Mutating a nanobody against an AlpA family transcriptional regulator

The target was an AlpA family transcriptional regulator from Gammaproteobacteria, possibly just one domain of it, and the binder was a nanobody (VHH), numbered here sequentially along its chain.

Target sequence: MTHAVAVTHSNGFSCPGNWSTVQQLCRLYQVSRTTWWRWSKAPGFPAPVRFGRAVRWDAAAVEAFLTQREV

Starting design: QVQLQESGGGLEQPGGSLRLSCATSGVTGIKLGVGWYRQAPGKQRELVATFDILGGREYADFVEGRFTISRDNAKNTVYLQMNGLRPEDTAVYYCHAATFDREELRVYNYWGQGTQVTVSS

The starting design used all three CDRs, mostly against helices. In CDR1, I30 lay on target L66 and T67, K31 on target V71, and L32 on target Y29. In CDR2, D52 formed a salt bridge with target R38, while I53 and L54 covered target W39 and the stretch around L66 and R69. In CDR3, F100 rested on target L28, Y29 and E63, R102 on target E63, and V107 on target Y29 and Q30. Framework R71 also reached target V71.

All structures and changes in binding described here came from computation, not experiment. Each candidate was made from the current lead and compared with it.

1. I30T was predicted to bind worse. This CDR1 isoleucine had lain against L66 and T67 on a target helix, and with threonine the nanobody had no reliable pose. Threonine keeps the branching but is smaller and carries a hydroxyl, so it probably covered the target's leucine less well.

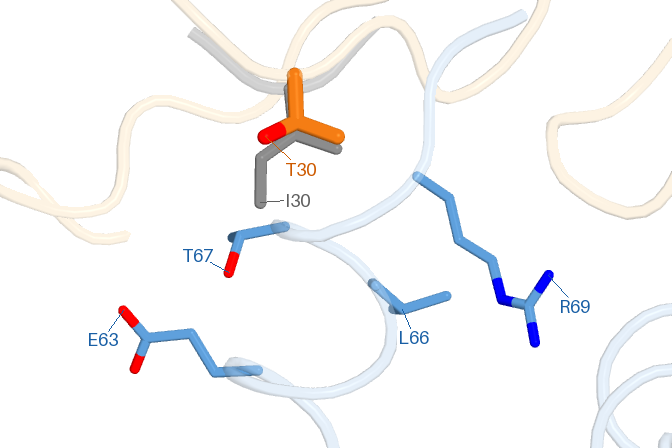
I30T near target E63, L66, T67 and R69, with the old side chain gray, the new one orange and target residues blue. Here and below, any dashes link polar atoms that lie close in one sampled model; a bond that most other predictions lack is treated as absent in the text.

2. G33I left the prediction essentially unchanged. The CDR1 glycine had grazed target V71, and the isoleucine grazed target V31 instead, while binder D52 picked up packing against target W39. There seemed to be room for a side chain but little for it to grip, and the mutation was not kept.

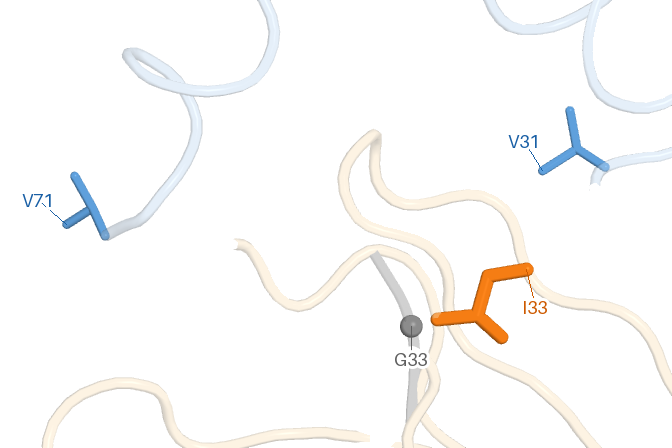
G33I with target V31 and V71.

3. L32W+I53F+R102K+L105E came out far behind in the prediction. No dependable pose remained. The aromatic rings may have crowded the places where L32 met target Y29 and I53 met target W39 and L66. In CDR3, lysine replaced an arginine resting on target E63, and L105E put a negative charge near that same glutamate. Any of the four could have contributed.

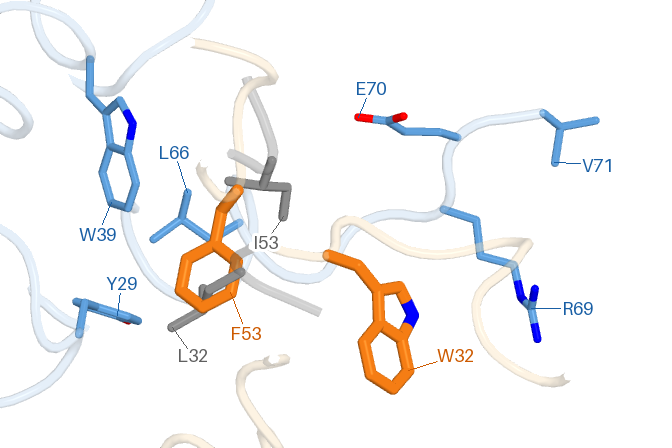
I53F and L32W with target Y29, W39, L66, R69, E70 and V71.

4. With N109H, the modelled interface improved. The CDR3 asparagine had only brushed Q30 in a target loop, whereas histidine formed a hydrogen bond to it, perhaps because the ring carries its polar atoms a little farther out. Although framework R71 lost its contact with target V71, this became the current lead.

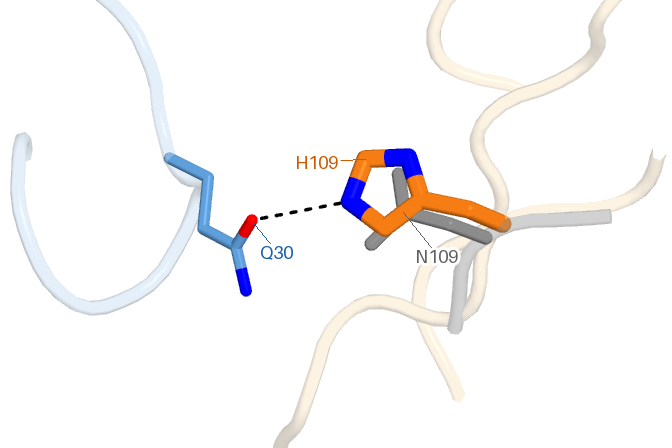
N109H beside target Q30.

5. F100L brought a large predicted loss. The CDR3 phenylalanine had spanned target L28, Y29 and E63, and the leucine version could not be placed with confidence. Since leucine is also hydrophobic, the site probably depended on the broad, flat ring, a natural partner for the target's tyrosine.

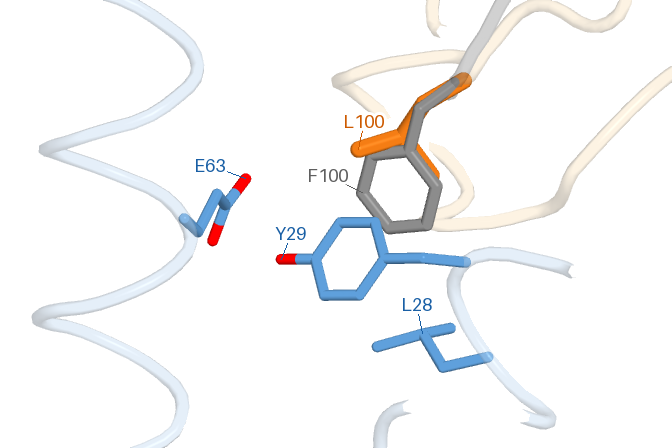
F100L with target L28, Y29 and E63.

6. I53M was predicted to bind much worse. In the current lead, this CDR2 isoleucine sat among target W39, L66, R69 and E70, but methionine gave no convincing pose. A compact, branched side chain likely fitted that spot better than a long, flexible one, which would also fit the earlier loss in the candidate containing I53F.

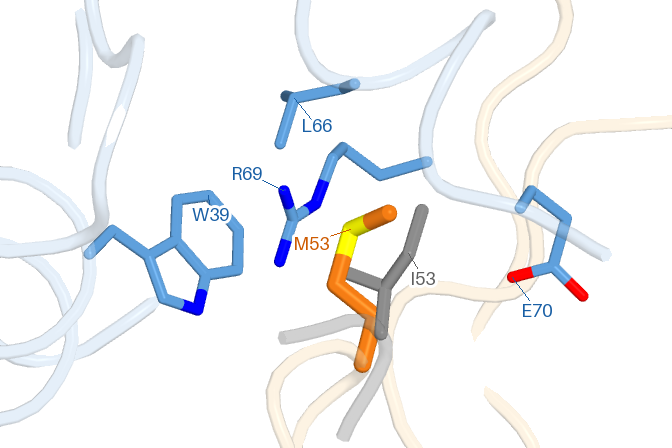
I53M among target W39, L66, R69 and E70.

7. The modelled interface deteriorated sharply with L32N. The leucine's packing against target Y29 gave way to an uncertain pose. Asparagine is close to leucine in size, so polarity was the likely problem: an amide is costly to bury without hydrogen-bond partners.

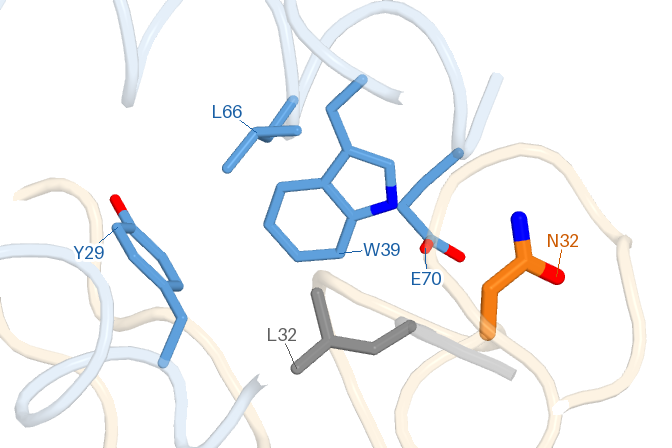
L32N with target Y29, W39, L66 and E70.

8. L32Q finished far behind in the prediction. Glutamine offered more reach toward target Y29 than asparagine, yet again no trustworthy pose emerged. The two amides together suggested that this CDR1 position needed a nonpolar side chain.

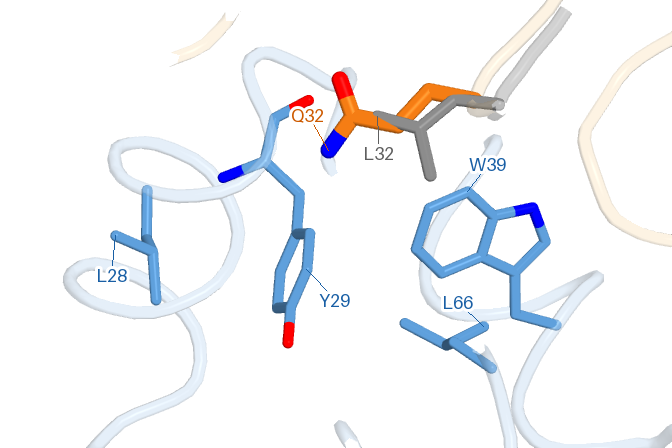
L32Q with target L28, Y29, W39 and L66.

9. L105R produced a predicted gain. The CDR3 leucine had made only glancing contact with target L28 and E63. Arginine packed against the first and formed a salt bridge with the second, so its long stem and charged tip appeared to suit this mixed patch. It joined H109 in the current lead.

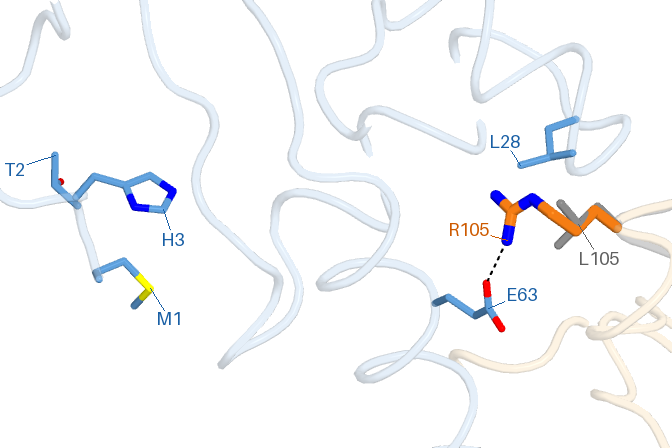
L105R with target L28 and E63, along with the N-terminal M1, T2 and H3.

10. For V107I, predicted binding was much worse. Both valine and isoleucine lay against target Y29 and Q30, so the contacts did not explain the drop. The extra carbon may have strained a snug fit under CDR3, but that is a guess.

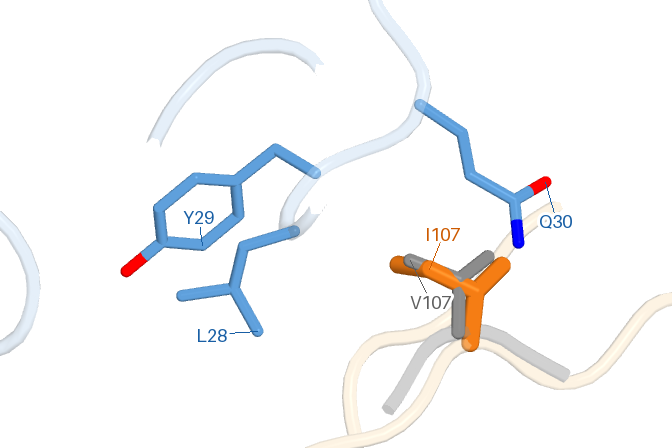
V107I with target L28, Y29 and Q30.

11. G29Y+K31R+F100L gave a large predicted loss. Binder G29 and K31 in CDR1 had only skimmed target E70, while F100 had covered target L28, Y29 and E63. The mutant had no reliable pose. F100L alone had already done similar damage, so little could be concluded about the other two mutations.

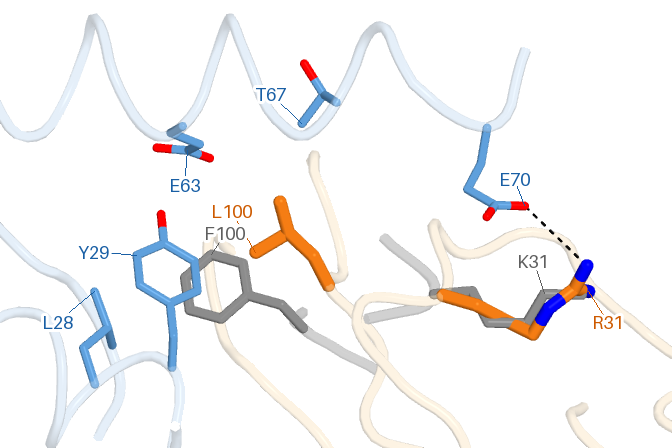
F100L and K31R with target L28, Y29, E63, T67 and E70.

12. With G29H+I30N+R105N, the modelled interface deteriorated badly. The pose became uncertain, and the candidate had given up both I30, which lay on target L66 and T67, and the charge that paired R105 with target E63. Histidine also added bulk where glycine had brushed target E70. Either asparagine was a plausible cause, but the effects could not be separated.

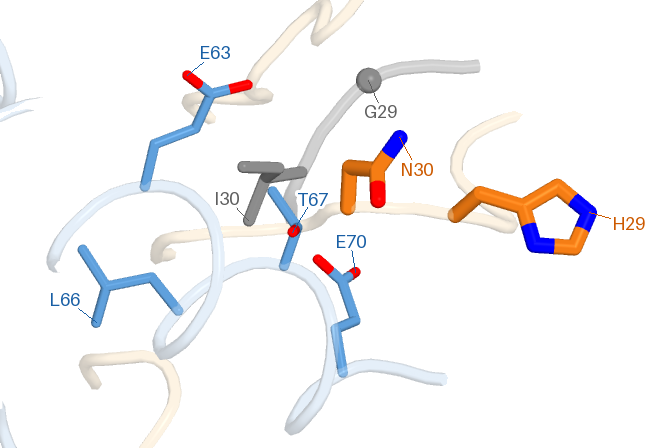
I30N and G29H with target E63, L66, T67 and E70.

13. I30L+L32I+E58D+A98S came out ahead in the prediction. In CDR1, L30 held target T67 but no longer L66, which binder L54 now reached. I32 kept target Y29 and added W39. In CDR2, E58 had hardly met target T35 and R38, whereas the shorter D58 formed a salt bridge with R38. Position 98 in CDR3 had no steady contact either way. The added packing and charge pair were both reasonable explanations, though neither was isolated, and all four mutations were carried forward.

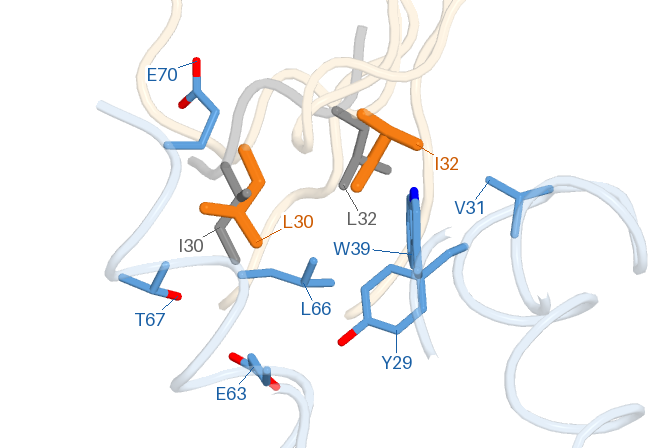
I30L and L32I with target Y29, V31, W39, E63, L66, T67 and E70.

14. K31L made no real difference to predicted binding. The lysine had just reached target E70, the leucine had no steady contact, and binder I53 also lost its packing against that glutamate. The lysine's charge apparently contributed little, and the current lead stayed as it was.

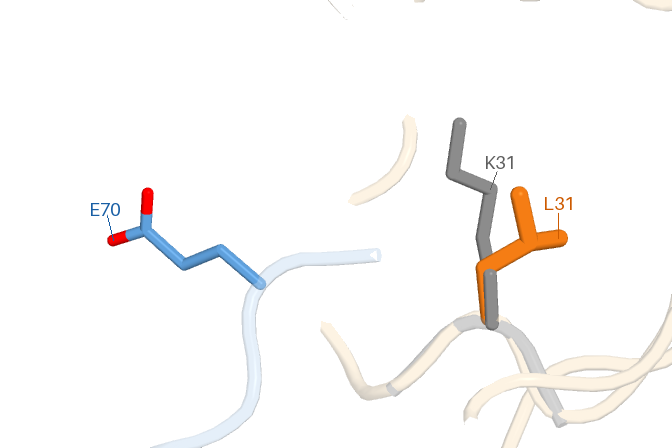
K31L near target E70.

15. E104R came out level in the prediction. Neither side chain at this CDR3 position made lasting contact with the target. Unlike the neighboring R105, this arginine found no partner, which probably explains why reversing the charge mattered so little. It was not kept.

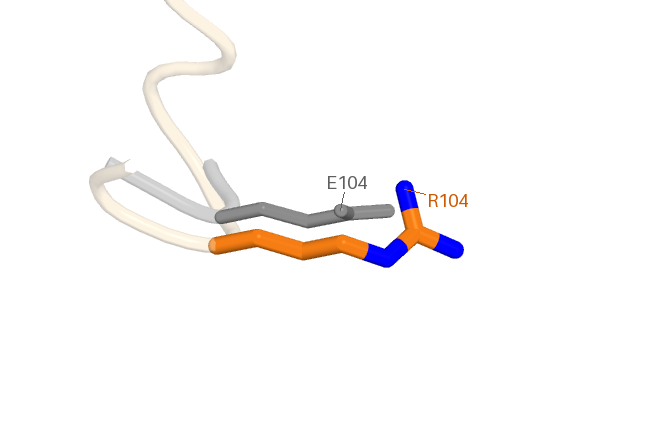
E104R, with no target residue close enough to be drawn.

16. G33I+T99I+D101N was predicted to bind better. Binder G33 had no steady contact, and I33 lightly touched target Q30 and V31. Positions 99 and 101 in CDR3 had no steady contact before or after. Such small changes did not account for the gain, and G33I alone had been neutral in the starting design. An indirect effect on loop shape was possible. All three mutations entered the current lead.

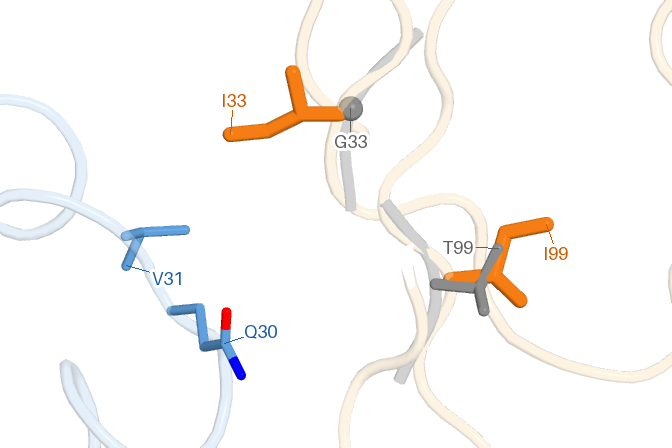
G33I and T99I with target Q30 and V31, with the old binder laid onto the new pose.

That candidate was the best overall, with a confidently modelled interface and much better predicted binding than the start. It carried I30L+L32I+G33I+E58D+A98S+T99I+D101N+L105R+N109H.

Final design: QVQLQESGGGLEQPGGSLRLSCATSGVTGLKIIVGWYRQAPGKQRELVATFDILGGRDYADFVEGRFTISRDNAKNTVYLQMNGLRPEDTAVYYCHASIFNREERRVYHYWGQGTQVTVSS

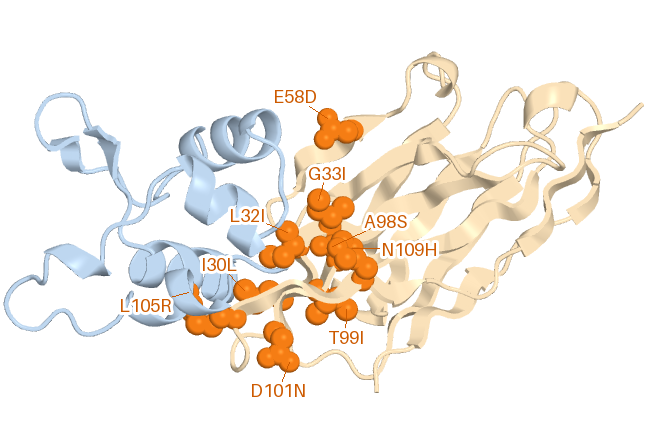
The whole final complex, with the target pale blue, the binder pale orange and side chains that differ from the start as orange spheres.

For this target, the predictions favor a closely fitted hydrophobic center. In the final model, binder L30 lay on target L66, T67 and E70, and I32 touched both target Y29 and W39. Binder I53 and L54 shared target W39 and L66, with L54 also reaching F45, F65 and R69. Binder F100 covered target L28 and Y29, and V107 met target Y29 and Q30. The preferred side chains are leucine or isoleucine at binder positions 30 and 32, isoleucine at 53, an aromatic ring at 100 and the small valine at 107.

Around that center, the predictions favor polar residues with a specific partner: aspartates at binder positions 52 and 58 for target R38, arginine at 105 for target E63, and histidine at 109 for target Q30. Binder D52 also hydrogen-bonded to target W39, and position 31 bonded to target E70 through its backbone, which needs no particular side chain. The changes to avoid are polar residues at binder positions 30 and 32, and the assumption that one hydrophobic residue can stand in for another, since I53M, F100L and V107I each caused a large predicted loss.